# A nanobody against YgiN, side chain by side chain

The starting design was a 118-residue nanobody modelled against the quinol monooxygenase YgiN from Rhizorhabdus.

Target sequence: MMGVIARVRIHRDRQADWERIFAERRERVLATEKGTLAYDLLRSQDDPLVYMAVERFTDRDAYLAHRAGSVGHEEMLSCIDGDPDITYLDPVPNCW

Starting design: EVQLQESGGGLVQAGGSLRLSCAASGSISNILMMGWYRQAPGKQREVVAVIAGDSRIYYVDSVKGRFTISRDNAKNTVYLQMNSLKPEDTAVYYCNVEKRSRLGKREWGKGTLVTVSS

This is the structural model for those sequences.
């Protein structure tokens, strides 16, 4: 198992677009990618323009397949202000 | 920014082989993946093969066993060896790179046409 947390800041006034785009992507991802175990979007309580995508994959090969098969990411990028902060995570035994 | 230049496309008979090359220049550190996508007329661009920065490889099912992706780090070049070519492999083939530190940002080459005649 492999985890990813992607922290993004969204352009002012683009939050609704971002949330819709993510929801559509999430539906496709969960329907078609067997190796994607979780694909969730959470909004920061401290800053309404900051979101975290919380993702879990069966392994690194599943994550590579997820990234390789991703299309239409330009619309997603148009919402994002600056660069994402991506953290790659290993599971802790007995804690998942 | 990364600049990508493809080469090796052309016309080939079904059953034949071609080798595509993609030379990368510019800022090429921290690569998540590099590889090949293709787009046939009237169809969406699709992944063919990618190689990750840690050398993990993904192939679309339709090319497994026929195509081989490889990388020469000294030359910053990715290759696609295409064997047992079929007419359905006819497409414009695009080189692509994505860095680990950039969500969804992809750089593309201009494409190279591969035509497989029956």
């Amino acid at each position: 198992m492999m985890g990813v947390i992607a922290r993004v800041r969204i352009h002012r006034d683009r939050q609704a677009d971002w949330e819709r785009i993510f929801a559509e992507r999430r539906e496709r991802v969960l329907a078609t990618e067997k190796g994607t175990l979780a694909y969730d979007l959470l909004r920061s309580q401290d800053d309404p323009l900051v979101y975290m995508a919380v993702e879990r994959f069966t392994d690194r090969d599943a994550y590579l397949a997820h990234r390789a098969g991703s299309v239409g990411h330009e619309e997603m990028l148009s919402c994002i202000d600056g660069d994402p902060d991506i953290t790659y995570l290993d599971p802790v035994p007995n804690c998942w | 920014e990364v600049q990508l230049q493809e080469s090796g496309g052309g016309l080939v008979q079904a059953g034949g082989s071609l080798r595509l090359s993609c030379a990368a220049s510019g800022s090429i550190s921290n690569i998540l993946m590099m590889g090949w996508y293709r787009q046939a007329p009237g169809k969406q661009r699709e992944v063919v093969a990618v190689i990750a920065g840690d050398s993990r490889i993904y192939y679309v099912d339709s090319v497994k066993g026929r195509f081989t992706i490889s990388r020469d780090n000294a030359k910053n070049t990715v290759y696609l060896q295409m064997n047992s070519l079929k007419p359905e492999d006819t497409a414009v083939y695009y080189c692509n790179v994505e860095k680990r530190s950039r969500l969804g940002k992809r750089e593309w080459g201009k494409g190279t046409l591969v035509t497989v005649s029956s």

The binder sat across a target helix carrying L64, R67 and A68, covering it with CDR1, CDR2 and nearby framework residues. Binder D54, R56 and E98 formed salt bridges with target R60, D61 and R67, respectively, while CDR3 reached over to target Y88 on a strand. Numbering is sequential along each chain, with no antibody scheme applied.

All structures and binding outcomes here were computed, not measured. Each round mutated the baseline, the best design up to that point.

## CDR2 at the charged end of the helix

Round 1 tried R56S. Binder R56 lay against target R60, despite their like charges, and formed a salt bridge with target D61. Honestly, the mutant looked like a large step backward in the prediction. No reliable pose emerged, so the lost salt bridge was only a plausible explanation.

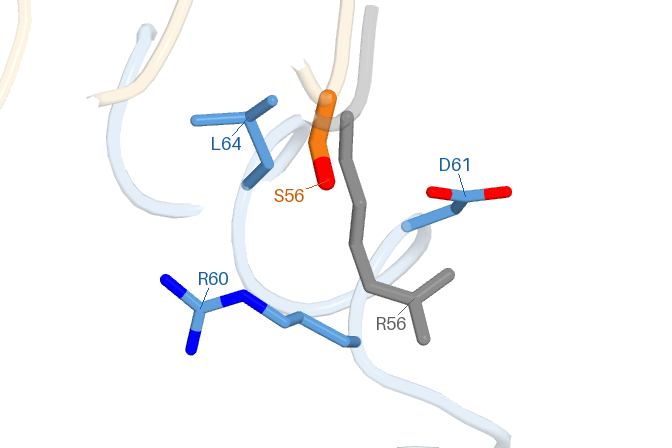
R56S near target R60, D61 and L64, with the old side chain gray, the new one orange and target residues blue. These views use one predicted model apiece and draw its polar contacts as dashes; the text follows the consensus of the predictions, so the two can differ.

## CDR3 and its neighbors

Round 2 made G104Y, replacing a glycine whose backbone hydrogen-bonded to target H73. With this mutation, the complex was predicted to form about as readily as before. The tyrosine rested on target H73, M76 and I80, but the glycine's bond vanished, as did one from binder R106 to the target S70 backbone. Gains and losses may have cancelled, and the baseline stayed.

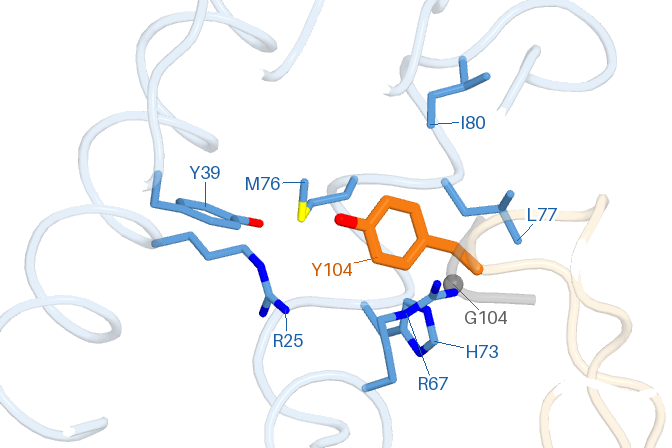
G104Y with target residues including H73, M76 and I80.

Round 3 tested R106K. The arginine hydrogen-bonded to the backbone of target R67 and S70 and leaned on target H73. The variant was expected to bind more strongly and became the baseline. Lysine kept the bond to target R67, despite nearing its positive charge, and settled against target S70 and V71, while binder W108 also reached V71. Better packing on this loop probably outweighed losses elsewhere, including binder D54's salt bridge.

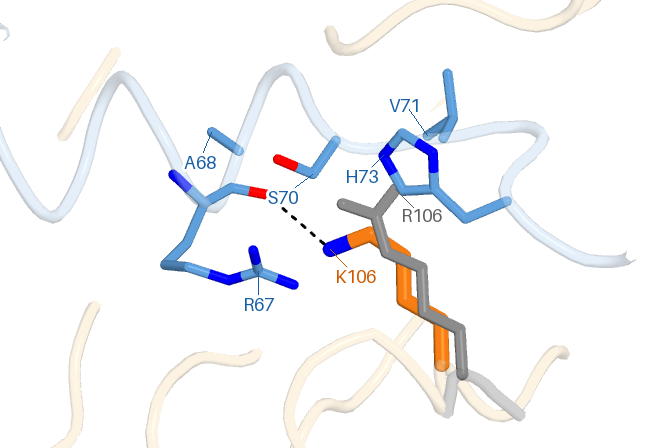
R106K beside target R67, S70, V71 and H73.

Round 4 introduced L103P where leucine touched target R67 and I86. The modelled mutant looked like a step backward and was dropped. Proline held only target I86, and binder K106 lost target V71, so reduced packing was a likely cause.

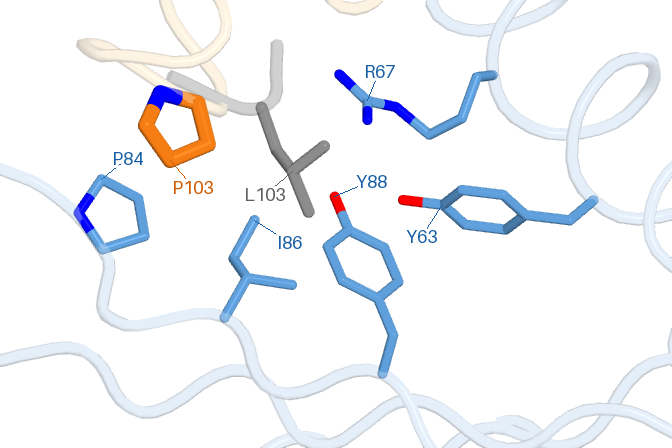
L103P near target R67, P84 and I86.

Round 5 combined L32D/L103P/K105Y. Both leucines had touched target R67, L103 also met target I86, and K105 lay on target L77. With these mutations, the complex was predicted to form more readily, and all three were carried forward.

D32 had no stable contact. P103 met target R67 and I86 and made a backbone hydrogen bond to R67, while Y105 spanned target L77 and P84. Since proline alone had hurt, its effect may have depended on its companions or been outweighed by them.

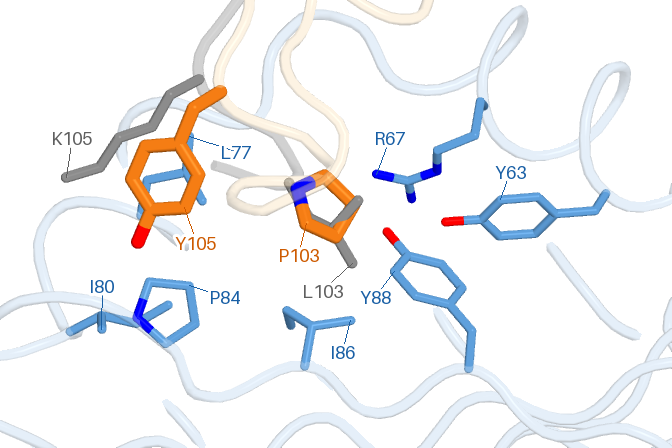
L103P and K105Y with target R67, L77, P84 and I86.

## CDR2 along the helix

Round 6 tried R56I, again replacing the arginine beside target R60 and D61. The variant was expected to bind more weakly than the baseline and was discarded. Isoleucine found no lasting partner, and binder V47 and V50 lost helix contacts. Like serine, it presumably lacked the reach and charge to engage target D61.

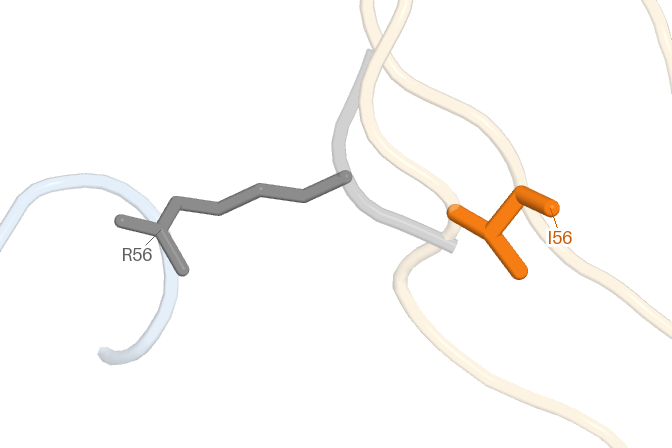
R56I, with the old binder laid onto the new pose and no target residue near enough to draw.

Round 7 made I57M at a residue that only grazed target L64. The prediction looked like a wash, so isoleucine stayed. Methionine grazed the same residue, suggesting that this position contributed little.

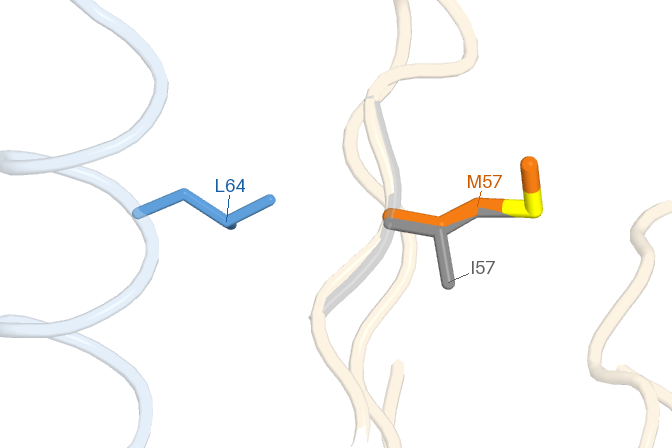
I57M beside target L64.

Round 8 tested Y58L, replacing a ring that covered target L64, A65 and A68. The complex was computed to form about as readily, leaving the baseline unchanged. Leucine retained only target A65, but binder D32 gained a salt bridge to target R67, which may have compensated.

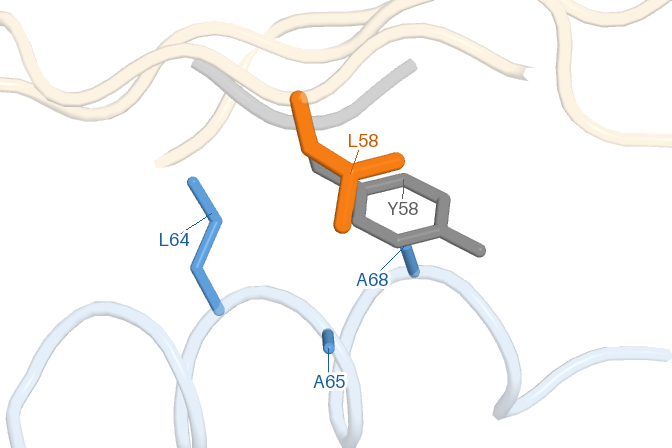
Y58L against target L64, A65 and A68.

## Across CDR2 and CDR3

Round 9 brought D54T/S101N/R102Y. D54 and R102 formed salt bridges with target R60 and D83, respectively, while S101 brushed target P84 and I86. Predicted binding was on par with the baseline, which stayed. T54 made no steady contact, N101 remained peripheral, and Y102 hydrogen-bonded to target D83 while lying over it and P84. Neither salt bridge seemed essential in this combination.

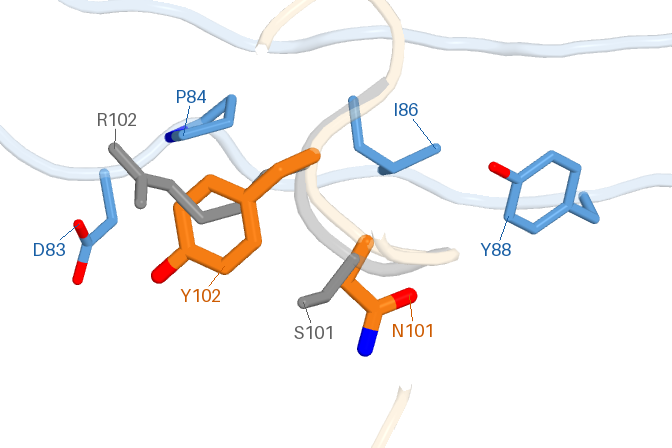
R102Y and S101N near target D83, P84, I86 and Y88.

Round 10 tried A52F/E98Q/G104S. E98 formed a salt bridge with target R67, whereas A52 only skimmed target L64, and G104 target R67 and L77. The modelled mutant looked like a big step backward and was rejected.

The pose shifted. F52 pressed on target L64 and R67, binder M33 and V50 lost L64, and Q98 and S104 scarcely reached the target. Crowding by the ring or loss of the salt bridge could have been responsible, but the round did not separate the mutations.

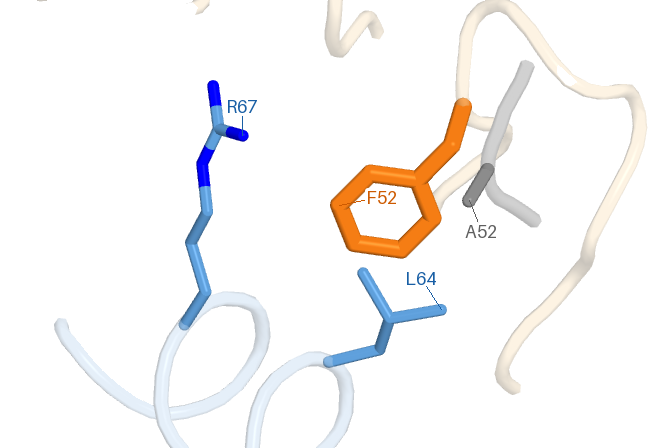
A52F beside target L64 and R67.

Round 11 made Y58F, removing the hydroxyl from the ring over target L64, A65 and A68. The complex was predicted to form about as readily, and tyrosine stayed. Phenylalanine covered the same residues, so the hydroxyl appeared dispensable.

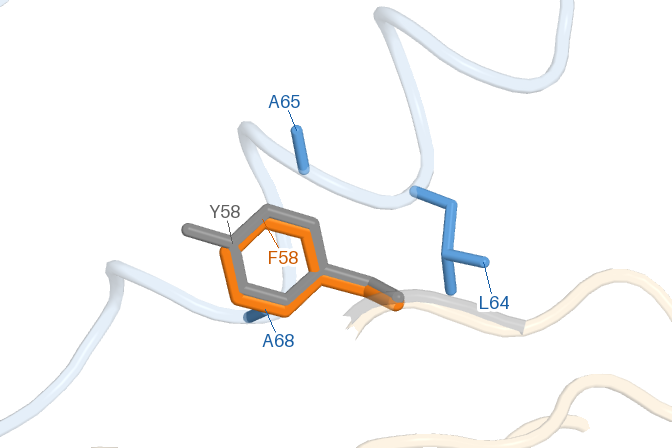
Y58F against target L64, A65 and A68.

Round 12 tested Y105S where tyrosine spanned target L77 and P84. The variant was expected to show weaker binding and was set aside. Serine only brushed target L77, suggesting that this nonpolar patch needed a larger side chain to cover it.

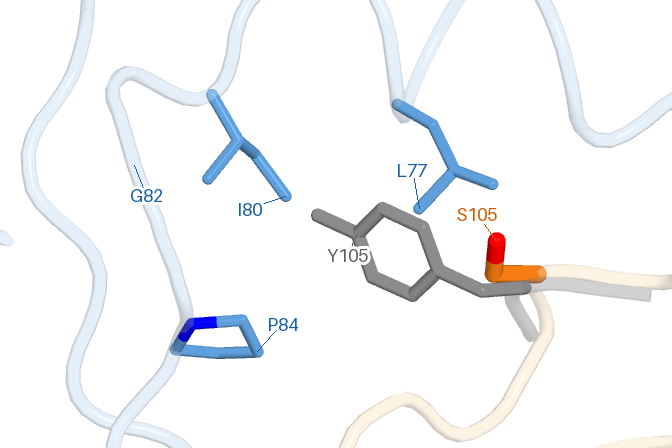
Y105S near target L77, I80, G82 and P84.

## CDR1 at the middle of the helix

Round 13 introduced M33L at a methionine resting on target Y63, L64 and R67. In the model, this mutant looked like an improvement, and it became the baseline. Leucine kept target L64 and R67, and R67 gained a salt bridge from binder D32 and a backbone hydrogen bond with binder K99. The shorter, less flexible side chain may have seated the helix better. Those new bonds had also appeared in losing variants, however, so they could not explain the gain alone.

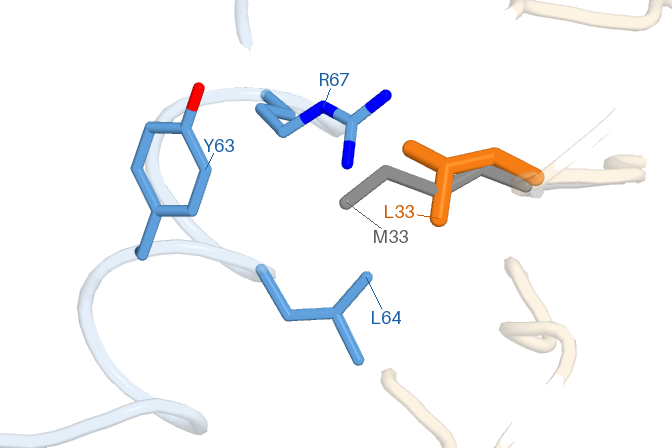
M33L beside target Y63, L64 and R67.

## From the helix to the strand

Round 14 combined R56S/S101N/P103F. R56 met target R60 and D61, S101 skimmed target P84 and I86, and P103 sat on target I86. The complex was predicted to form far less readily, and the baseline held. F103 reached target Y63, R67 and I86, but S56 and N101 made only glancing contact, and binder R100 let go of target Y88. R56S was a natural suspect given round 1, though it was not isolated here.

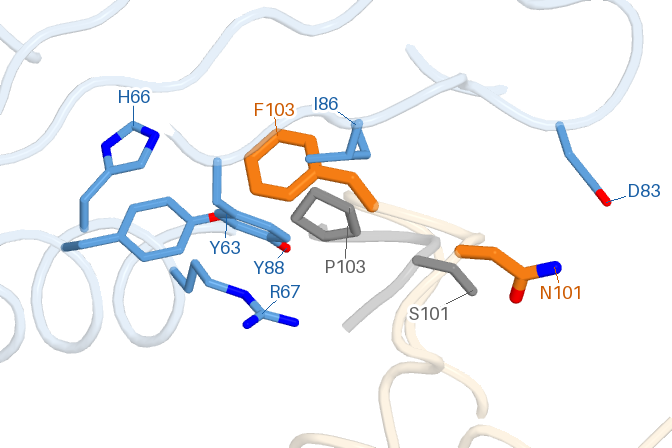
P103F and S101N with target Y63, R67, D83, I86 and Y88.

Round 15 tried Y58G/R100K/P103I. Y58 covered the target helix, R100 lay against target Y88 and hydrogen-bonded to it through the backbone, and P103 touched target I86. The variant was expected to bind far more weakly and was dropped. It could not be placed reliably, leaving no contacts to interpret. Stripping the side chain from position 58 was one possible cause.

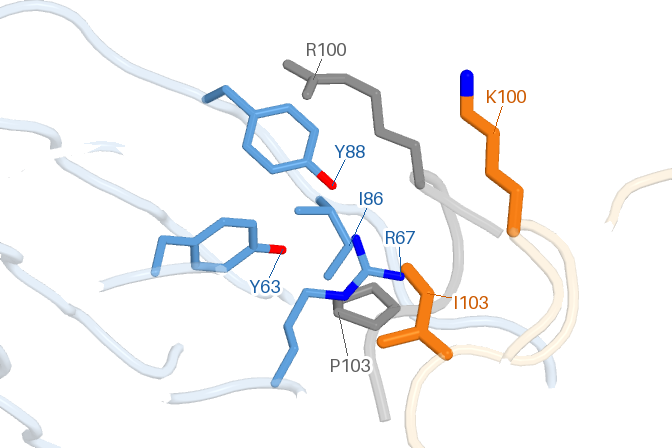
P103I and R100K near target Y63, R67, I86 and Y88.

Round 16 made R100A, shortening the residue that held target Y88. The computed result looked like a step backward, so arginine stayed. Alanine kept no steady contact, losing even the backbone hydrogen bond. The long side chain had probably helped hold the loop against the strand.

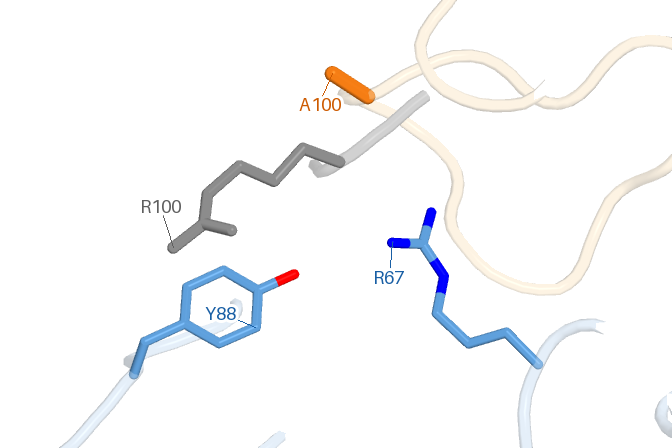
R100A beside target R67 and Y88.

## What YgiN wants from a binder

The best design came from round 13 and carried L32D/M33L/L103P/K105Y/R106K. Its predicted binding was far better than the start's, with a confidently modelled interface.

Final design: EVQLQESGGGLVQAGGSLRLSCAASGSISNIDLMGWYRQAPGKQREVVAVIAGDSRIYYVDSVKGRFTISRDNAKNTVYLQMNSLKPEDTAVYYCNVEKRSRPGYKEWGKGTLVTVSS

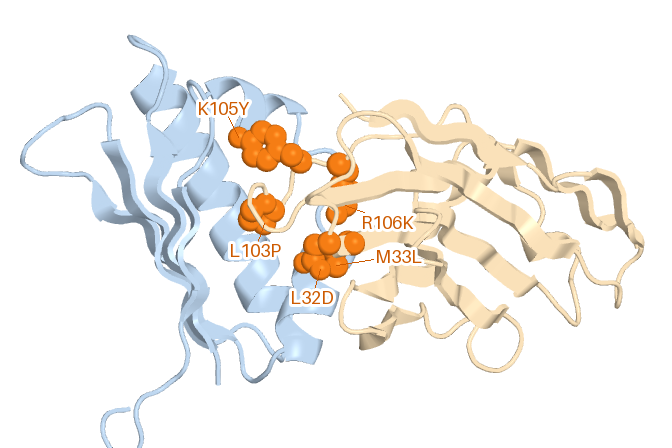
The whole final complex, with the target pale blue, the binder pale orange and side chains that differ from the start as orange spheres.

The predictions favored nonpolar cover for the target helix around L64 and A68: leucine at binder position 33, and tyrosine, phenylalanine or leucine at 58. Opposite charges flanked that cover, most clearly binder R56 facing target D61. Binder D32 and E98 paired with target R67 in the best design, though neither was tested alone.

In CDR3, the predictions favored arginine at 100 against target Y88, a broad side chain such as tyrosine at 105 over target L77 and P84, and lysine at 106 beside target V71. Proline at 103 was accepted only in combination.

They disfavored uncharged replacements at binder position 56 and small residues at 100 or 105. Bulk at 52, a neutral residue at 98 and glycine at 58 also deserved caution, although each appeared only alongside other mutations.